# Mutating a nanobody against a DUF3958 domain-containing protein

The target is a DUF3958 domain-containing protein: MSQEIEKRISQCNQKLRNIFEEQNENRIALQNQERAEVSFHEWKNRSNRLFNRILETWHGDKEVFHLFTNMRQEIGQYERKLTFELENEKETLLKEKRHLSEKENDLSYEQQQLQREANT

The starting nanobody, numbered sequentially along its chain, is: QVQLQESGGGLVMTGGSLRLSCAVSGRFSRHLIIAWFRQAPGKEREFVSGMQSHSDRTYSADSVKDRFTISRDKTKNTVYLQMNSLKPEDTAVYYCAATHGVLFFLMPQPENYDYWGQGTQVTVSS

The two are predicted to dock like this:
Amino acid sequence: MSQEIEKRISQCNQKLRNIFEEQNENRIALQNQERAEVSFHEWKNRSNRLFNRILETWHGDKEVFHLFTNMRQEIGQYERKLTFELENEKETLLKEKRHLSEKENDLSYEQQQLQREANT
Amino acid sequence: QVQLQESGGGLVMTGGSLRLSCAVSGRFSRHLIIAWFRQAPGKEREFVSGMQSHSDRTYSADSVKDRFTISRDKTKNTVYLQMNSLKPEDTAVYYCAATHGVLFFLMPQPENYDYWGQGTQVTVSS
């Protein structure tokens, strides 16, 4: 047994602490992503209800109908862009979550092996 | 964990400029969102401007977006708020706040931020 093994254990434990910090940051980011998704869904629902009422009320006035139909189309394009961005951001966070879990498992196995070497 | 410390507040005349600094210590992760809030006497804290630490995305309240610019110094872990064309209405205590997230434009509420600085006073006189 050498102080070299004890140094390796200390380095491994530090890497594990860093991973746990990254996992916590990832968890908070996923929670905030979910809050953003809920807020966006609620905004979309309110927007759709408003536009449907306007179109039902004013469809007989062709100029008003055209104006609001064009506005709805433009907002729809923006909604689709934001939906795509939210989905991509979520996929990135979920990939990171899996990667961090894999790193944790690998480092935990290494730490266990080093501890057995230190005890012999 | 993140610690924030503001600096650069002071007294300035209407039309003047001021640059606030937020020093970020601790872990400056790629998920970090940093925002400036302000609180005038007798009012609630309001969002001013925010940025994600590892992207070009910034977001500013409509009332300041043509006058205030948020930026960072990547080498010093420092976030700045450049305030131009200052008005008496800009008088407030300015706070730096932070949380972890990826898309911040839907998060202007103070309760979504986990870390807060102590604040720096900005006073704009006539």

All structures and changes in binding described here are computed predictions, and none has been checked by experiment.

## Step 1: R30S+N112A

Binding-wise, the R30S+N112A variant is predicted to be impaired. In the starting design, our first template, Arg30 in CDR1 forms a salt bridge with target Glu96, while Asn112 in CDR3 only grazes target Arg35. The variant has no reliable pose. The lost charge pair is the likelier cause, but this step cannot separate the mutations.

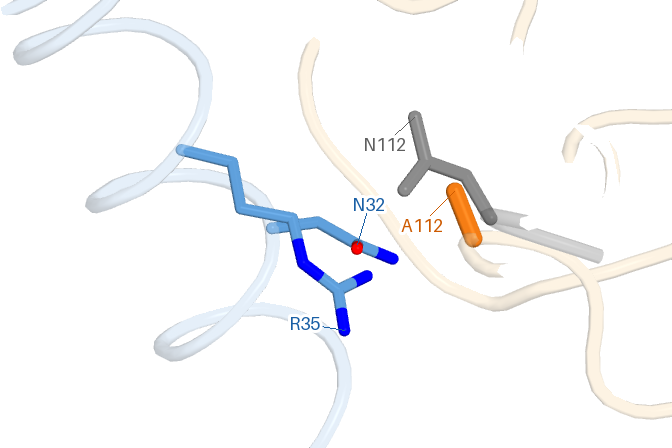
N112A near target Asn32 and Arg35, with the old side chain gray, the new one orange and target residues blue. Each close-up shows one of several predicted models, with close polar atoms joined by dashes; the text goes by what most predictions agree on, which may be fewer bonds.

## Step 2: L103E+F105V

Should L103E+F105V be made, recognition of the target is expected to deteriorate. In CDR3, Leu103 rests on target Leu86 and Phe105 on target Leu82. The variant cannot be placed with confidence, plausibly because a carboxylate and a smaller side chain cover these hydrophobic leucines poorly.

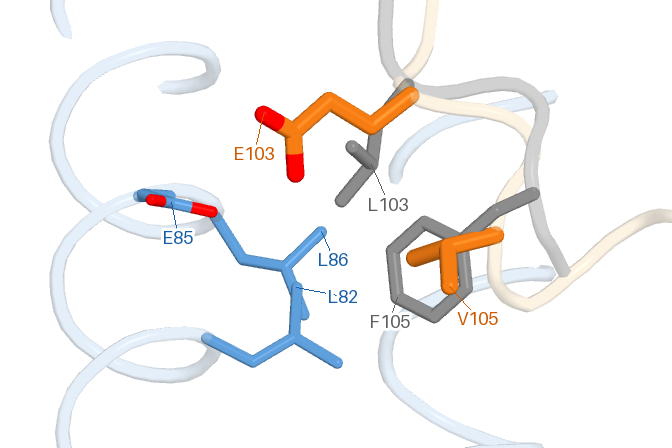
L103E+F105V beside target Leu82, Glu85 and Leu86.

## Step 3: R30S

The prediction is that R30S weakens binding. Serine has neither the reach nor the charge to replace the bridge to target Glu96, and no dependable pose emerges. R30S is thus harmful even without N112A.

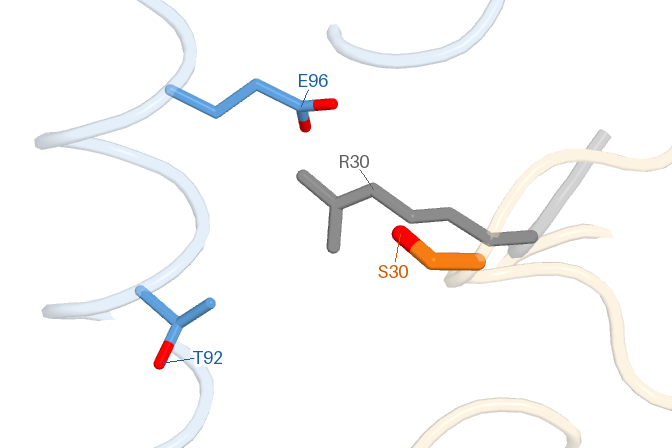
R30S beside target Thr92 and Glu96.

## Step 4: H100Y

The H100Y variant shows better predicted binding and becomes the template. His100 in CDR3 packs against target Glu25 and Ile28 and makes a backbone hydrogen bond to target Asn32. Tyrosine keeps all this and also reaches target Ala29. Its larger ring probably covers the helix better, outweighing the loss of contact between binder Val102 and target Leu93.

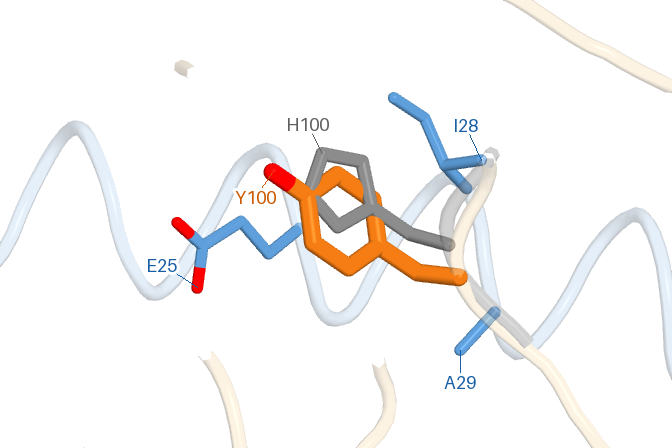
H100Y against target Glu25, Ile28 and Ala29.

## Step 5: R27K+Y100N

In the modelled complex, R27K+Y100N is a strongly affinity-reducing change. Arg27 in CDR1 lies against target Glu25 and forms a salt bridge with it, while binder Tyr100 covers the same helix. No credible pose remains. Lysine retains the charge, so removing the ring may be the greater injury, though both could contribute.

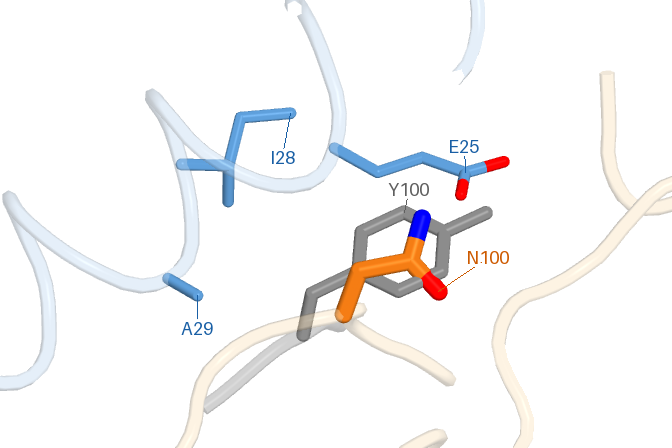
Y100N, with the variant laid onto the template's pose, beside target Glu25, Ile28 and Ala29.

## Step 6: H31R+V102G

Variant H31R+V102G gives a predicted affinity gain, and both mutations join the template. His31 in CDR1 hydrogen-bonds to target Glu96; arginine forms salt bridges with target Glu89 and Glu96 and preserves the packing on target Leu93. Binder Val102 leans on target Gln33 and Glu89, whereas glycine only brushes Glu89. The new charge pairs are an attractive explanation, but glycine may also make room.

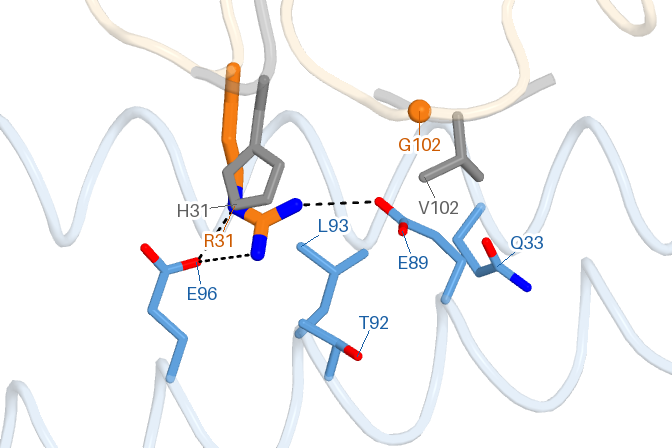
H31R+V102G among target Gln33, Glu89, Thr92, Leu93 and Glu96.

## Step 7: R27K

In predicted binding, the R27K variant is impaired. Binder Arg27 now packs along target Glu21 and Glu25 and forms salt bridges with Glu22 and Glu25. Lysine scarcely meets Glu22, and binder Leu106 loses its contact with target Ala36. Charge alone seems insufficient: arginine's broad guanidinium group is better at spanning neighboring carboxylates.

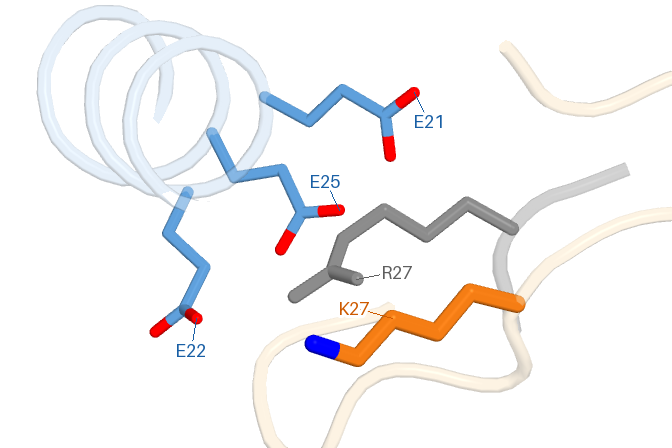
R27K beside target Glu21, Glu22 and Glu25.

## Step 8: S29T+Y115V

With S29T+Y115V, recognition is expected to deteriorate. Ser29 in CDR1 hydrogen-bonds to target Glu25, which threonine merely skims. Binder Tyr115 lightly touches target Asn24 and Ile28, and valine makes no lasting contact. New packing between binder Met107 and target Arg35 does not compensate. Threonine's methyl group may disturb the hydrogen bond, but neither mutation is isolated.

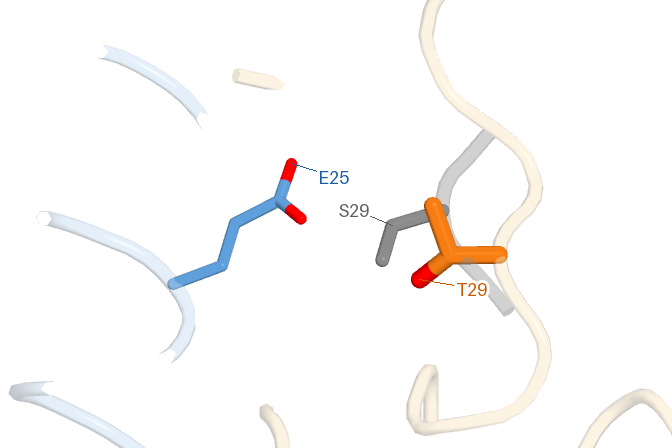
S29T beside target Glu25.

## Step 9: R27N+E111I

The computation suggests that R27N+E111I greatly weakens binding. Binder Asn27 offers just a hydrogen bond to target Glu25 in place of arginine's salt bridges and packing. Binder position 111 grazes target Arg35 before and after, so the contacts point toward position 27.

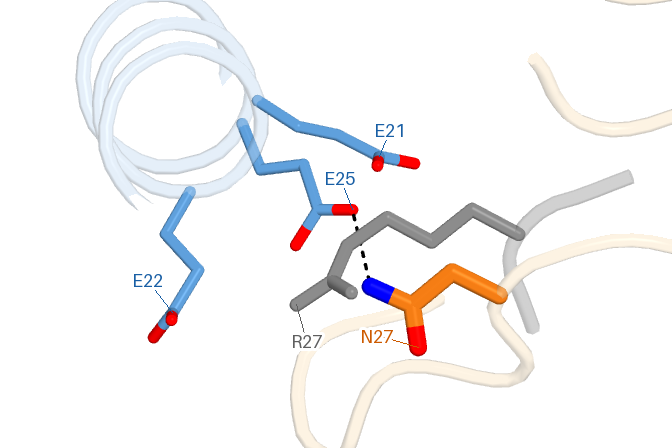
R27N beside target Glu21, Glu22 and Glu25.

## Step 10: F105L

The F105L variant shows poorer modelled binding. Binder Phe105 sits on target Leu82, but leucine finds no steady partner, and binder Arg27 also stops packing against target Glu21. Hydrophobicity apparently needs the ring's reach here.

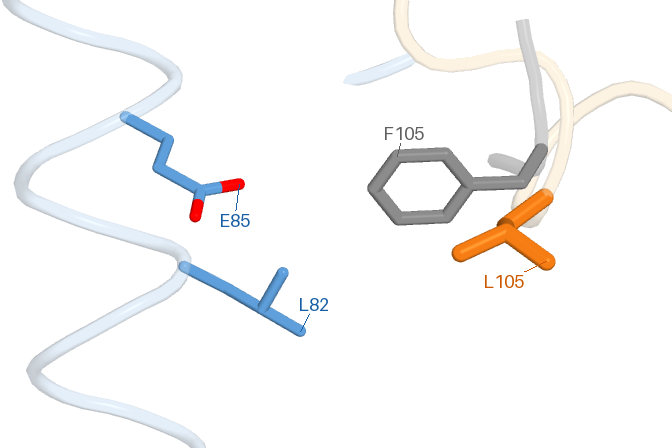
F105L near target Leu82 and Glu85.

## Step 11: G101W+N112H

For this complex, G101W+N112H is predicted to reduce affinity sharply. Gly101 in CDR3 hardly touches target Ala29, and binder Asn112 skims target Asn32 and Arg35. The variant has no trustworthy pose. Such faint contacts do not explain the loss, but tryptophan may not fit where glycine does.

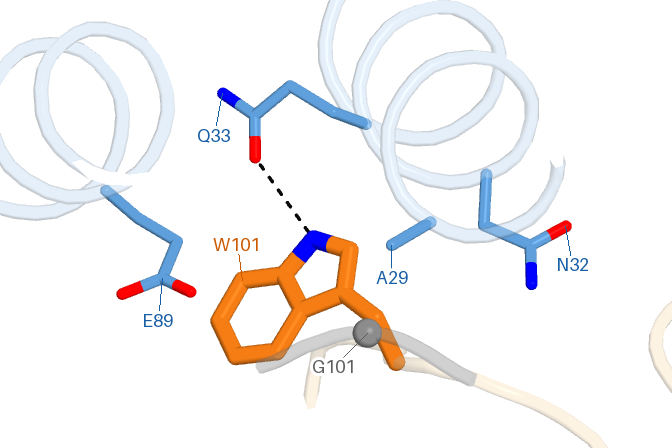
G101W among target Ala29, Asn32, Gln33 and Glu89.

## Step 12: R31N+M107I

Variant R31N+M107I comes out near parity in predicted affinity, and the template stays. Binder Asn31 trades arginine's contacts for packing on target Ala29 and a hydrogen bond to Glu96. Binder Met107 rests on target Asn32 and Ala36, while isoleucine only brushes Ala36 and Leu82.

The pose shifts: binder Leu106 leaves target Ala36, binder Ser29 packs against target Glu25, and Gln52 and His54 in CDR2 hydrogen-bond to target Glu89. These gains may offset the losses.

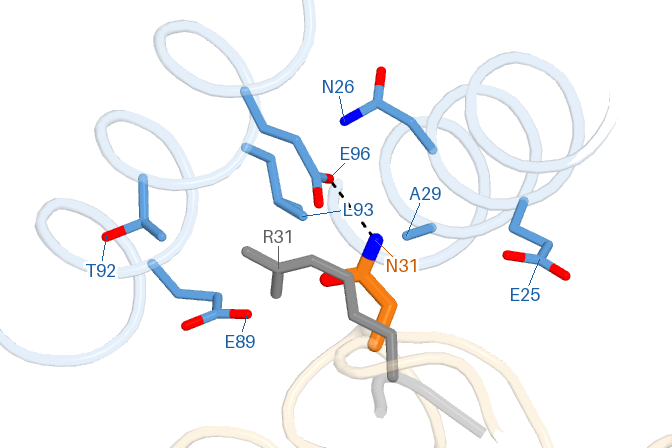
R31N among target Glu25, Asn26, Ala29, Glu89, Thr92, Leu93 and Glu96.

## Step 13: S29V

Binding-wise, S29V is predicted to be severely impaired. Valine lacks the hydroxyl that binder Ser29 offers target Glu25, and no convincing pose is found. Together with the threonine variant, this suggests a need for a small, unbranched, polar residue.

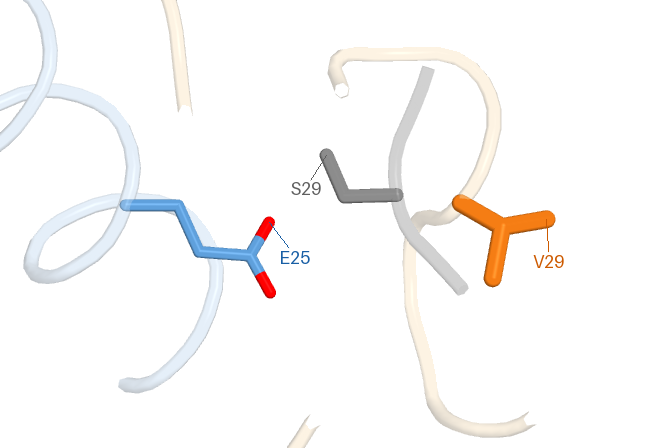
S29V beside target Glu25.

## Step 14: G101F+L106Y

Should G101F+L106Y be made, recognition is expected to deteriorate greatly. Rings replace binder Gly101, near target Ala29, and binder Leu106, which rests on target Ala36. The pose becomes uncertain. Crowding at position 101 is again plausible, although tyrosine may share the blame.

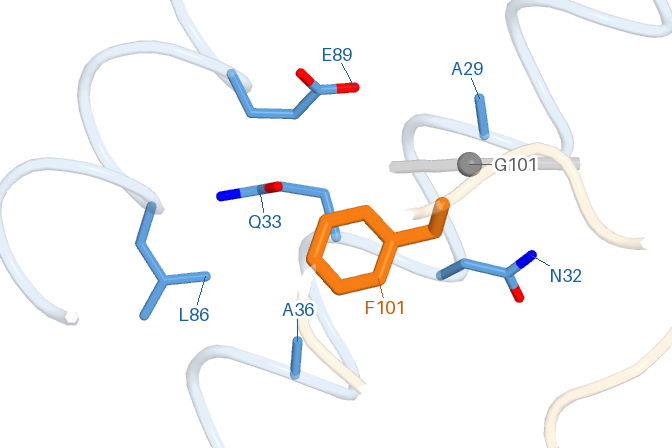
G101F among target Ala29, Asn32, Gln33, Ala36, Leu86 and Glu89.

## Step 15: G101I+F105K

The prediction is that G101I+F105K weakens binding drastically. Isoleucine adds bulk near target Ala29, and lysine puts a charge in place of the ring on target Leu82. Either could explain why the variant has no well-defined pose.

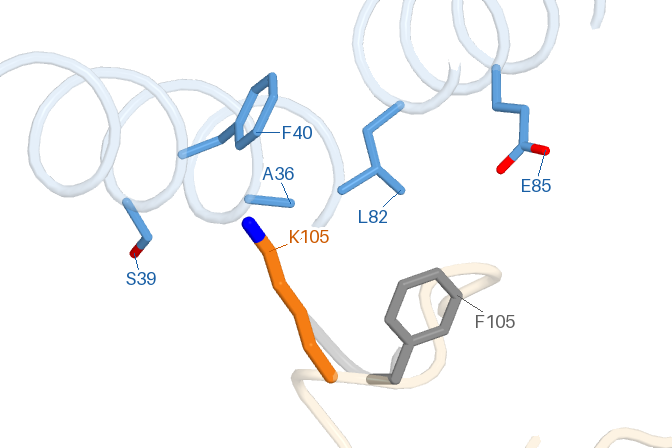
F105K among target Ala36, Ser39, Phe40, Leu82 and Glu85.

## Step 16: T99S+G101N

The T99S+G101N variant shows far poorer computed binding. Binder Thr99 hydrogen-bonds to target Asn32, and serine keeps a hydroxyl, yet no reliable pose results. Suspicion falls again on replacing binder Gly101, which may be needed for space or for the loop's backbone shape.

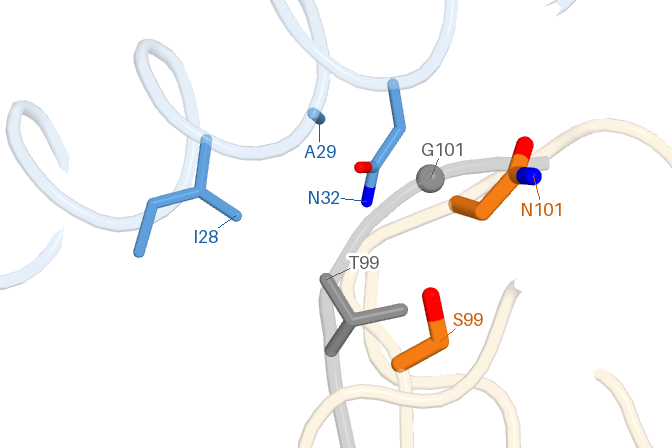
T99S+G101N beside target Ile28, Ala29 and Asn32.

## Step 17: H54R+T99R

In the modelled complex, H54R+T99R is an affinity-enhancing change and enters the template. His54 in CDR2 has no stable partner, whereas arginine forms a salt bridge with target Glu89 and lies against Thr92. Binder Arg99 gives up threonine's hydrogen bond and only grazes target Asn32.

The pose shifts. Binder Arg31 leaves target Glu89 and Leu93 to pair with Glu22 and Glu25, also packing on the latter, and binder Arg57 loses its bridge to target Glu85. Added positive charge probably suits this acidic surface, but neither mutation can be credited alone.

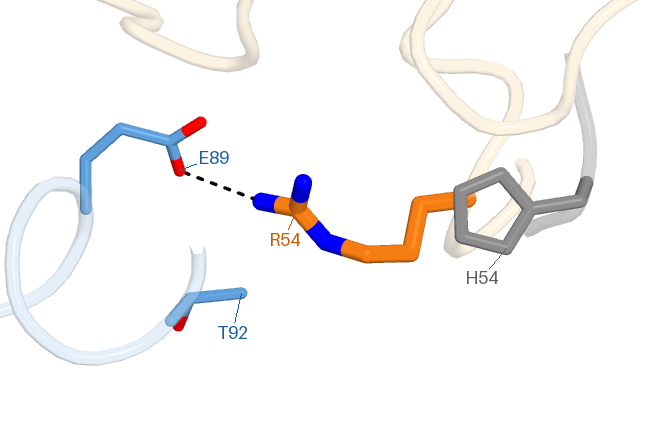
H54R, with the old binder laid onto the new pose, beside target Glu89 and Thr92.

## The resulting design

The best design carries H31R+H54R+T99R+H100Y+V102G and is predicted to bind far better than the start, with a confidently modelled interface: QVQLQESGGGLVMTGGSLRLSCAVSGRFSRRLIIAWFRQAPGKEREFVSGMQSRSDRTYSADSVKDRFTISRDKTKNTVYLQMNSLKPEDTAVYYCAARYGGLFFLMPQPENYDYWGQGTQVTVSS

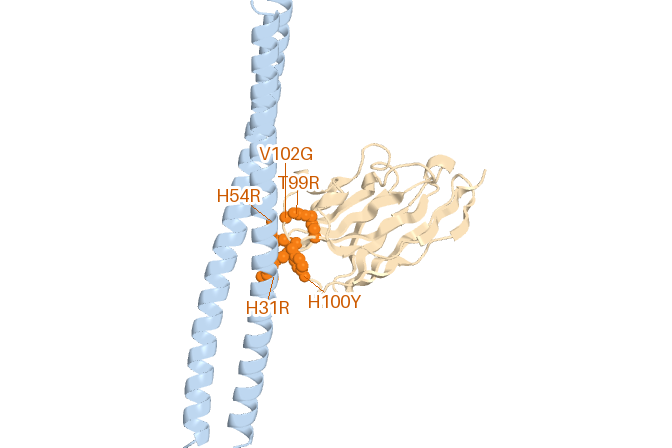
The whole final complex, with the target pale blue, the binder pale orange and side chains that differ from the start as orange spheres.

## What this target wants

The predictions favor arginines facing the target's helical glutamates: binder Arg27 at Glu21 and Glu25, binder Arg31 at Glu22, Glu25 and Glu96, and binder Arg54 at Glu89. Position 31 looks negotiable, since a variant with asparagine there holds level. Binder Arg30 is preferred over serine in the starting design, though it is not among the final contacts.

They also favor aromatic and hydrophobic cover from CDR3: Tyr100 over target Glu25, Ile28 and Ala29, and binder Leu103 and Phe105 on the patch around target Leu82 and Leu86. Backbone hydrogen bonds tie this loop to target Asn32, Glu85 and Glu89.

Small residues are favored at binder Ser29, which hydrogen-bonds to target Glu25, and at binder Gly101, where every replacement fares far worse, though always alongside another mutation. The predictions argue against enlarging those two, swapping binder Arg27 for lysine or asparagine, removing the rings at binder positions 100 and 105, or placing charge on the target's leucine patch.